A phenylalanine on a strand, amid helices and loops, is the most distinctive residue of this site on a ferredoxin from Thermoactinomycetaceae. The binder is an antibody Fv.

Target sequence: MSKVQVMCDGTLFQYEATEGSNFLLEAISESIPIPFKCTKGNCAKCYVKITSGGDHLSEPTEREYHHIGEEGLAEGNRLACQCFVYGDVEAVIEPR

Starting design: VH: QVQLVQSGAEVKKPGSSVKVSCKASGYNALKKAIHWVRQAPGQGLEWMGWILPSVSLTQYNEKFKGRVTITADKSTSTAYMELSSLRSEDTAVYYCAREKGTFLYWGQGTTVTVSS VL: DIQMTQSPSSLSASVGDRVTITCKASQNIGNRLAWYQQKPGKAPKSLISSRNKLPSGVPSRFSGSGSGTDFTLTISSLQPEDFATYFCQQFDVFQWTFGQGTKVEIK

Backbone model:
């Protein structure tokens, strides 16, 4: 199990995720109000900023490079629907 | 540990519909996504769609052109897959599978035979 | 759609043999691939991912490797219980696709 911490709109959410779990689906199941429209990475609505443990996530996809760009990815921006969790991670979700 | 038990075999006529149930048991059984996958005789596996029951969020394989509907009843911990306008090529074993991380844990399968 | 092509479609091998099954994706999927085992009349069973993570109860003789478009499942020493059909599955996109399967038969 991996420890996940998410700050969203001033509220801290903490939960444990099974390794290999999809970040977006886990967040939704934990009732975190993460913005999303699709789950395929096409709409780019599920932005999340990884503040710790980015190397514990699956590598960025071509869709993430398209929507976020190399510099944005280097700053820790990801699309939650494209992220699989393999270790402890901390993230921030900003209001839209 | 989650267990998935599916409804029994069905024989259907072309043009009709079938609704297969998948009862999930165990701790937080419907907290994770439930997927539906089918396998025609002697063929490979074909993904049909999934539901995240906590929020009734669904996604479907476009190949079915709106013929598939996936639902869940949280009070009975049961997911359902309904396939309408049945054709002979819909004859298959239909599986539900629950997501656990990267992997799927599968129900026993439900044979649906479509014949005139 | 991402097409998954397995080879061979079938093979015969003896107990103790090293068995190699390949899976090729029609586009780069990174390391987002899983392998499944299916015995006749049974549901598929999760086996291993390309990150070589094994579910509880899967023997260590199974290993997965590869990234990008080319992936390999290896059984280092085939056992009698390994007669089954093996499928690969991509999860790079949620419209999942599976390889057509590789049937492993005892010689």
């Amino acid at each position: 199990m991996s420890k996940v911490q998410v700050m969203c709109d001033g509220t801290l959410f903490q939960y444990e995720a099974t390794e290999g779990s999809n970040f977006l689906l886990e967040a939704i199941s934990e009732s975190i109000p993460i913005p999303f429209k699709c789950t395929k990475g096409n709409c780019a609505k599920c932005y999340v900023k990884i503040t710790s443990g980015g190397d514990h996530l699956s590598e960025p996809t071509e869709r993430e490079y398209h929507h976020i760009g190399e510099e944005g990815l280097a700053e820790g921006n990801r699309l939650a629907c494209q992220c699989f969790v393999y270790g402890d991670v901390e993230a921030v979700i900003e209001p839209r | 540990q989650v267990q998935l038990v599916q409804s029994g075999a069905e024989v259907k006529k072309p043009g009709s519909s079938v609704k297969v149930s998948c009862k999930a048991s165990g701790y937080n059984a419907l907290k994770k996504a439930i997927h539906w996958v089918r396998q025609a005789p002697g063929q490979g596996l074909e993904w049909m769609g999934w539901i995240l029951p906590s929020v009734s969020l669904t996604q479907y394989n476009e190949k079915f052109k709106g013929r598939v509907t996936i639902t869940a009843d949280k009070s009975t911990s049961t997911a359902y897959m309904e396939l309408s306008s049945l054709r002979s090529e819909d004859t298959a074993v239909y599986y539900c599978a629950r997501e656990k991380g990267t992997f799927l844990y599968w129900g026993q399968g439900t044979t649906v035979t479509v014949s005139s | 759609d991402i097409q998954m092509t397995q080879s061979p479609s079938s093979l015969s091998a003896s107990v103790g043999d090293r068995v190699t099954i390949t899976c090729k994706a029609s586009q780069n999927i990174g390391n987002r691939l899983a392998w499944y085992q299916q015995k006749p009349g049974k549901a598929p069973k999760s086996l291993i991912s390309s990150r070589n993570k094994l579910p509880s109860g899967v023997p260590s003789r199974f290993s997965g490797s590869g990234s990008g478009t080319d992936f390999t499942l290896t059984i280092s020493s085939l056992q009698p219980e390994d007669f089954a059909t093996y499928f690969c599955q991509q999860f790079d996109v949620f419209q999942w696709t599976f390889g057509q399967g590789t049937k492993v038969e005892i010689k």

All structures and outcomes here are predicted by a model, and none has been measured. Numbering is sequential along each chain. Binder residues are marked heavy or light, and all others are the target's. Each design is compared with the parent sequence, the best one so far.

Light V93, in CDR-L3, only grazes target R63. What does light V93P do?

Prediction: Predicted binding is improved, and the mutation is kept. The proline rests against Q82 and F84, while light F94 gains contact with C81. The rigid ring probably holds the loop in a shape suited to this patch.

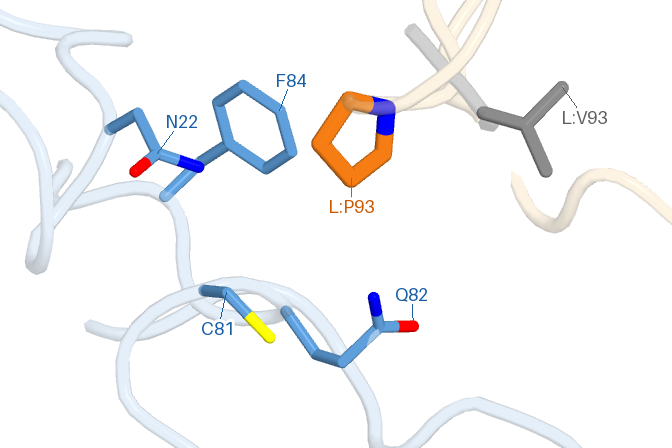
Light V93P near Q82 and F84, with the old binder laid onto the new pose, the old side chain gray, the new one orange and target residues blue. These views use one predicted model apiece and draw its polar contacts as dashes; only those that persist from model to model count as bonds in the text.

Heavy W50, in CDR-H2, now lightly contacts L25 and T39. How does heavy W50R fare?

Prediction: It scores far below the parent sequence, and the model cannot place the binder reliably. A charged side chain may be a poor substitute for a broad ring beside nonpolar L25.

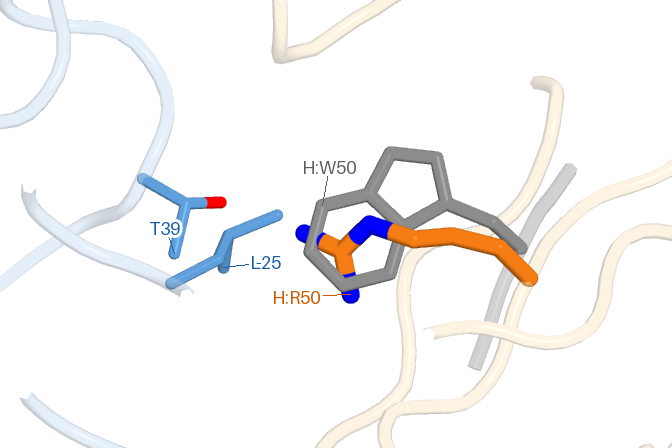
Heavy W50R with target L25 and T39.

Heavy L52 lies against L25 and I28. What if heavy L52M accompanies heavy W50R?

Prediction: Affinity is expected to fall sharply, again without a dependable pose. Methionine does not rescue the arginine, and its own effect remains unknown.

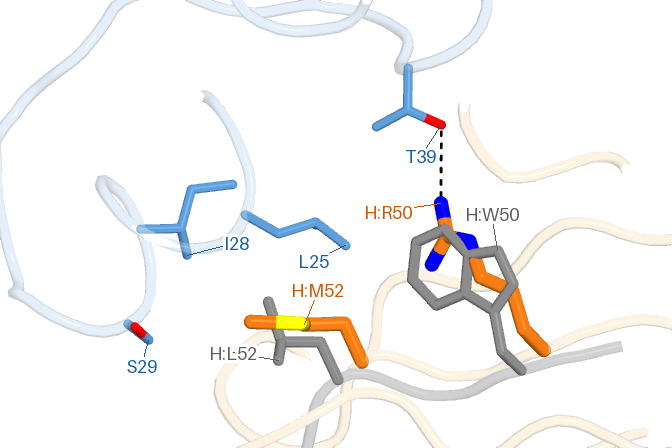
Heavy L52M and W50R beside target L25, I28 and T39.

Light F91, in CDR-L3, meets the ring of F84. What follows from light F91L?

Prediction: The mutation is predicted to destabilize the complex. Leucine hardly reaches F84, and light F94 loses C81, although heavy K100 gains contact with T18. In these surroundings, the smaller side chain seems to loosen the packing.

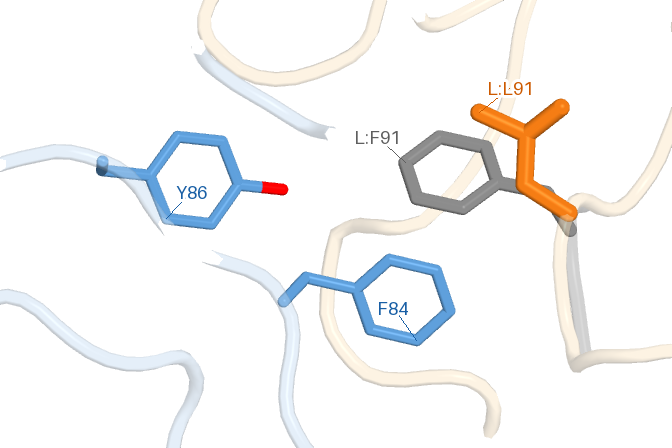
Light F91L with target F84 and Y86.

Heavy T102, in CDR-H3, touches G20, and light F94 touches T39 and C81. What happens with heavy T102Q plus light F94E?

Prediction: Predicted binding is essentially unchanged, so the parent sequence stays. The glutamine keeps G20 and forms a backbone hydrogen bond with E19. The glutamate contacts K40 and makes a salt bridge with R63. Light R51 also pairs with E19, while light S50 loses its hydrogen bond to Y86. The polar gains may simply offset the losses.

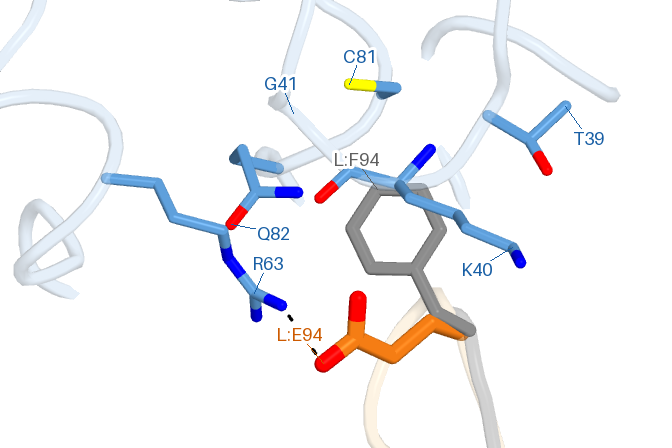
Light F94E among target T39, K40, R63 and C81.

Heavy L57, in CDR-H2, leans on F36, as light F91 does on F84. How do heavy L57V and light F91I perform together?

Prediction: This design is much less likely to bind, by the model, and has no trustworthy structure. Shrinking two side chains may weaken both patches, but neither mutation can be singled out.

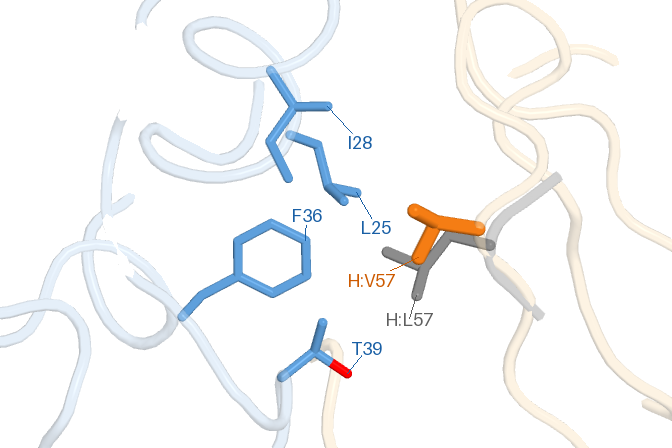
Heavy L57V near target I28, F36 and T39.

Heavy K32, in CDR-H1, forms a salt bridge with E26. What is the effect of heavy K32E?

Prediction: Predicted binding is reduced. The glutamate finds no lasting partner on the target, most likely because like charges now face each other.

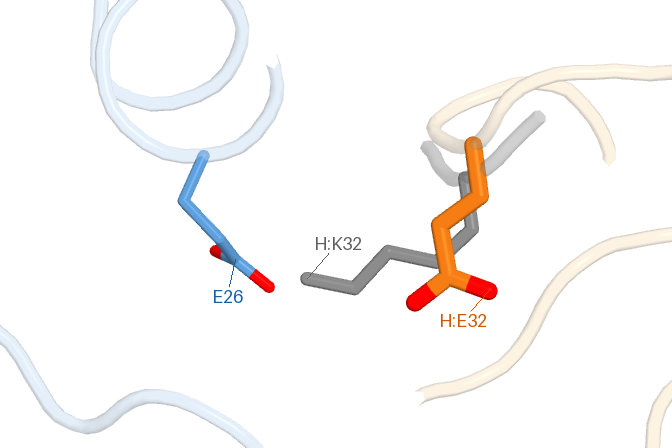
Heavy K32E with target E26.

Heavy L57 contacts F36, and light P93 contacts Q82 and F84. What do heavy L57G and light P93R do?

Prediction: They are predicted to destabilize the complex severely, leaving its arrangement uncertain. Glycine removes a nonpolar side chain, and arginine puts bulk and charge where a compact ring sat. Either could be responsible.

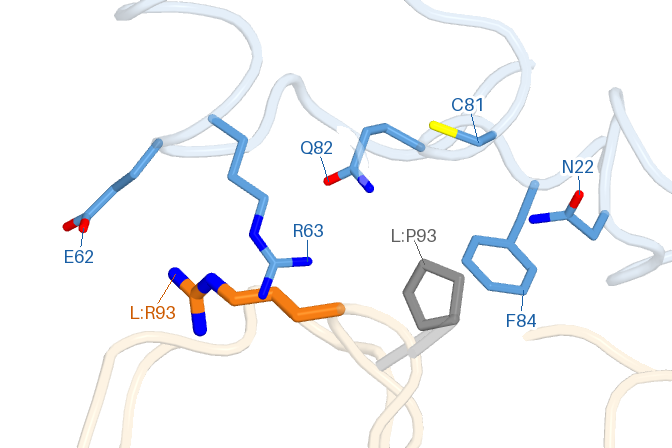
Light P93R, laid onto the earlier design's pose, near target R63, Q82 and F84.

In CDR-H3, heavy K100 brushes T18 and heavy T102 sits against G20. How does the pair heavy K100D and heavy T102L compare?

Prediction: It is expected to enhance affinity, and both mutations join the parent sequence. The aspartate hydrogen bonds to T18. The leucine contacts E19, G20 and Y86, and its backbone bonds to that of E19. A short acceptor and a larger nonpolar surface plausibly suit this target loop, though their contributions are not separated.

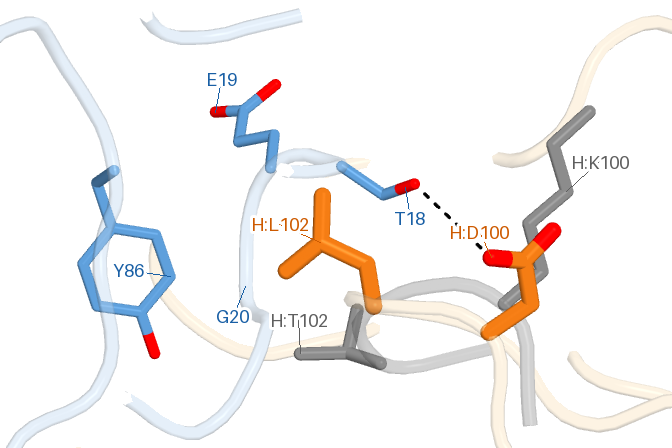
Heavy T102L and K100D with target T18, E19, G20 and Y86.

Heavy K31 bonds through its backbone to S29, and light D92 forms a salt bridge with R63. What comes of heavy K31N with light D92S?

Prediction: The design scores below the parent sequence. Asparagine preserves the bond to S29, but serine makes no stable contact, and light S50 loses its bond to Y86. The missing salt bridge is the likeliest cause, though it is not tested alone.

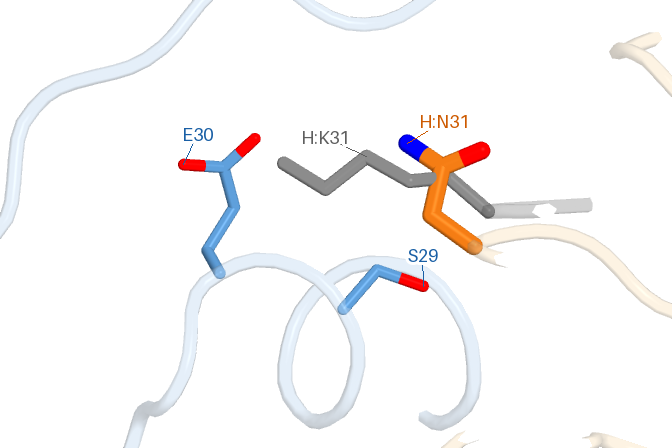
Heavy K31N beside target S29 and E30.

Heavy D100 hydrogen bonds to T18, while light F91 rests on F84. What if they change through heavy D100Y and light F91W?

Prediction: Predicted binding is greatly reduced. Tryptophan still meets F84, but tyrosine only skims T18. The hydrogen bonds from heavy L102 to E19 and light S50 to Y86 disappear, although heavy K31 gains E30 and light P93 gains N22. The larger rings may push the interface out of register.

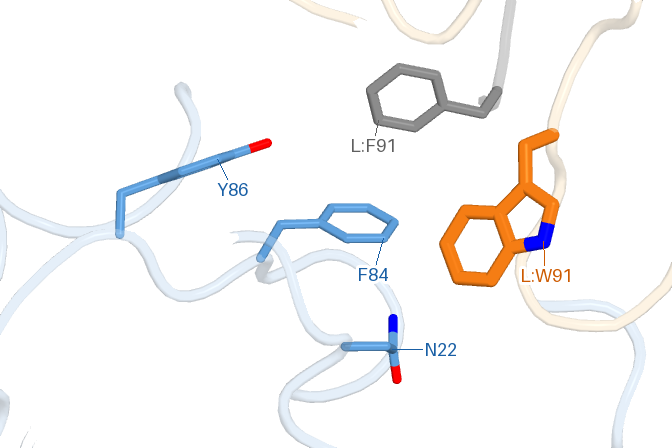
Light F91W with target N22, F84 and Y86.

Heavy L52 covers I28, and light F91 covers F84. How do heavy L52N and light F91N fare?

Prediction: By the model, this design is far less likely to bind, and no reliable pose emerges. Polar amides are probably poor partners for these hydrophobic side chains.

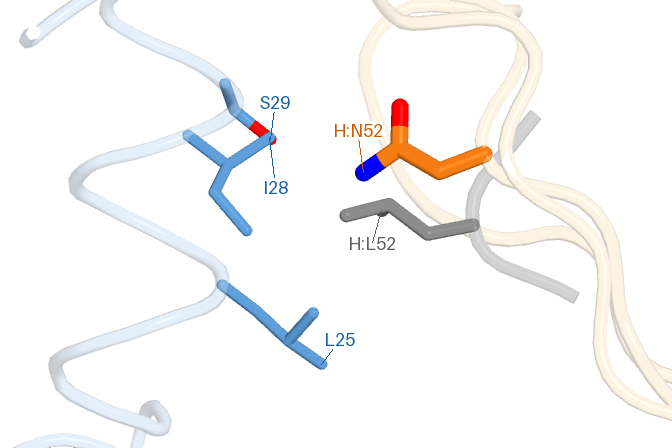
Heavy L52N near target L25, I28 and S29.

Heavy G101 lies just within reach of the target loop from T18 to S21, and light D92 pairs with R63. What results from heavy G101I plus light D92T?

Prediction: The pair scores far below the parent sequence, with no settled placement. Isoleucine may crowd the loop, and threonine cannot supply the salt bridge, so both are suspects.

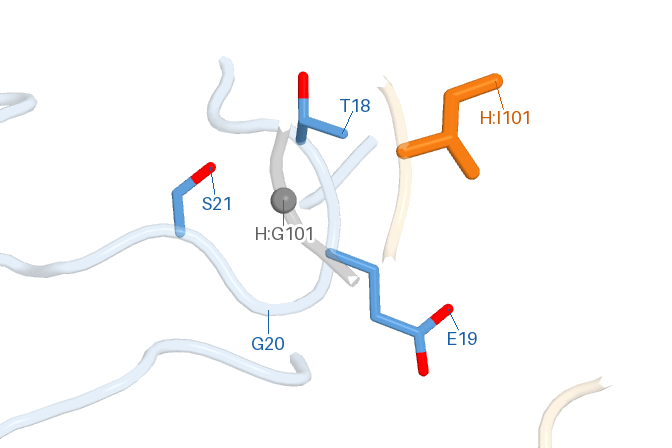
Heavy G101I, laid onto the earlier design's pose, beside target T18 through S21.

Heavy L57 touches F36 and T39, while light R32, in CDR-L1, grazes E59, T61 and F84. What do heavy L57V and light R32N do?

Prediction: They are predicted to stabilize the complex, and both carry forward. Valine contacts I28, and asparagine settles against F84. Light N28 gains backbone hydrogen bonds with target E62, and light D1 forms a salt bridge with K40. Heavy D100 loses its bond to T18, and light F94 leaves L25. Removing the long arginine may let CDR-L1 approach more closely, but neither mutation is isolated.

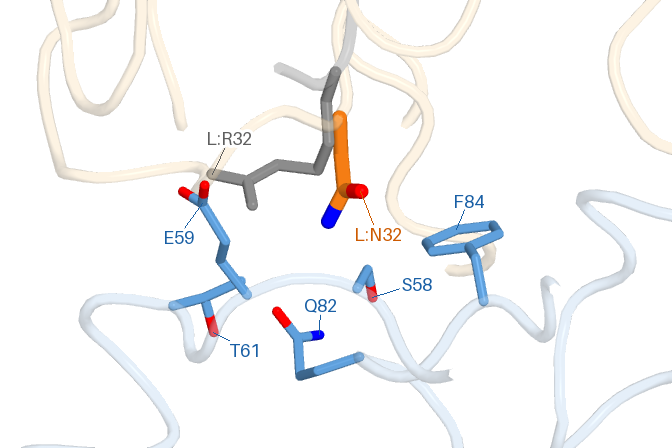
Light R32N among target E59, T61 and F84.

Heavy S54 makes faint contact with S29, and light F91 still meets F84. What happens with heavy S54K and light F91L?

Prediction: Predicted binding is improved, making this the parent sequence. The lysine only brushes S29 and E30, the leucine fits against F84, and heavy E62 in the framework reaches K40. Light F91L alone scored lower earlier, so the intervening mutations may have changed its fit. The lysine might also feel attraction from E30. The contacts do not settle the matter.

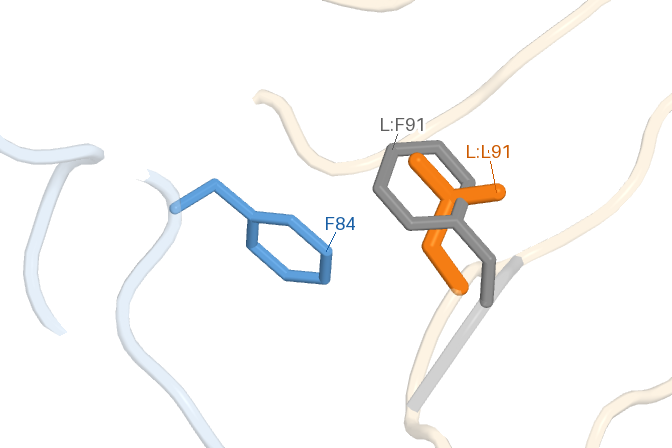
Light F91L with target F84.

Light L91 lies against F84. What is the effect of light L91V?

Prediction: Expected affinity is about the same, and leucine stays. Valine retains F84, light N31 gains contacts with S58 and E59, and light S50 replaces light R51 against Y86. Small adjustments nearby seem to compensate for the shorter side chain.

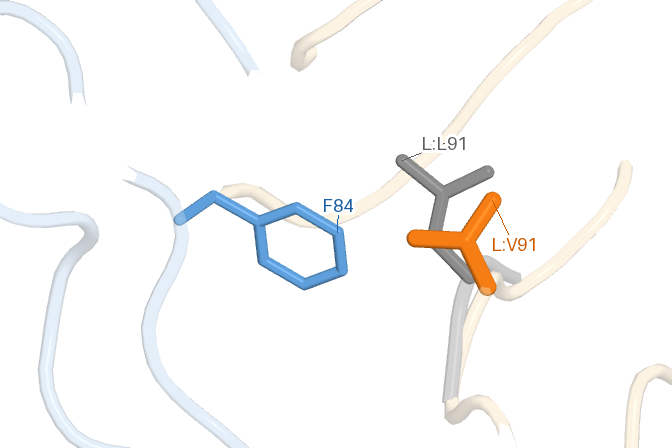
Light L91V with target F84.

Light Q27 contacts target E62, and light N32 contacts F84. How do light Q27N and light N32S compare?

Prediction: The design scores level with the parent sequence and is not adopted. Both contacts persist, and light N27 adds a hydrogen bond to target E62. Heavy K54 and light N31 bond to the backbones of S29 and E59, respectively. These bonds may only replace ones to water.

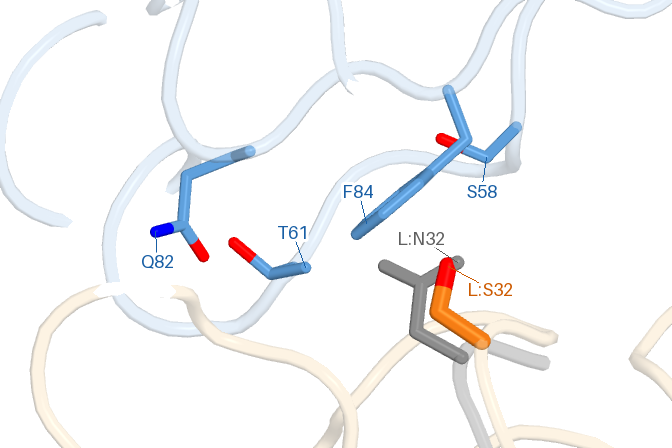
Light N32S near target S58, T61, Q82 and F84.

The best design overall carries heavy S54K, L57V, K100D and T102L with light R32N, F91L and V93P. It scores far above the starting design, and its interface is modelled with confidence.

Final design: VH: QVQLVQSGAEVKKPGSSVKVSCKASGYNALKKAIHWVRQAPGQGLEWMGWILPKVSVTQYNEKFKGRVTITADKSTSTAYMELSSLRSEDTAVYYCAREDGLFLYWGQGTTVTVSS VL: DIQMTQSPSSLSASVGDRVTITCKASQNIGNNLAWYQQKPGKAPKSLISSRNKLPSGVPSRFSGSGSGTDFTLTISSLQPEDFATYFCQQLDPFQWTFGQGTKVEIK

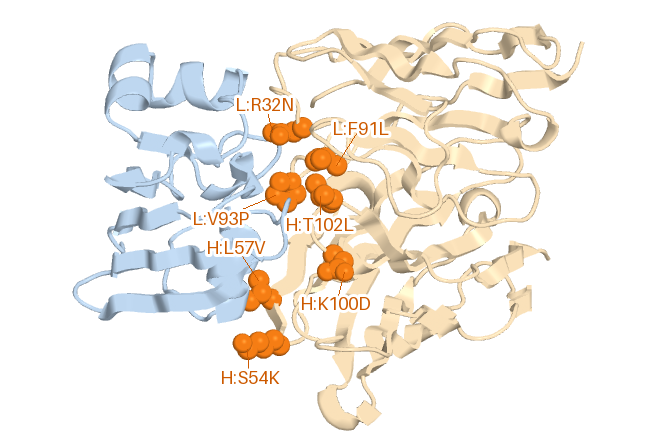
The final complex, with the target pale blue, the binder pale orange and side chains that differ from the start as orange spheres.

The predictions favor close, compact packing around target F84. Light 91 suits leucine or valine in the final setting, although phenylalanine beats leucine in an earlier one. Light 32 suits a short side chain such as asparagine or serine. Proline at light 93, the only gain shown by a single mutation, ends up against N22, L25 and C81, while light F94 contacts L24, F36, C38 and C81.

On the heavy chain, the model favors nonpolar side chains at 50, 52, 55 and 57 over the helix bearing L25 and I28. In CDR-H3 it favors aspartate, glycine and leucine at heavy 100 to 102, with the leucine reaching E19, G20 and Y86. Matching charges complete the interface, with heavy K32 facing E26 and light D92 facing R63.

The predictions argue against arginine at heavy 50 and charge reversal at heavy 32. On the weaker evidence of paired mutations, they also discourage losing the acid at light 92, adding bulk at heavy 100 or 101 or light 91 or 93, stripping heavy 57 to glycine, and placing asparagine at heavy 52 or light 91. Extra polar contacts do not by themselves ensure better predicted binding.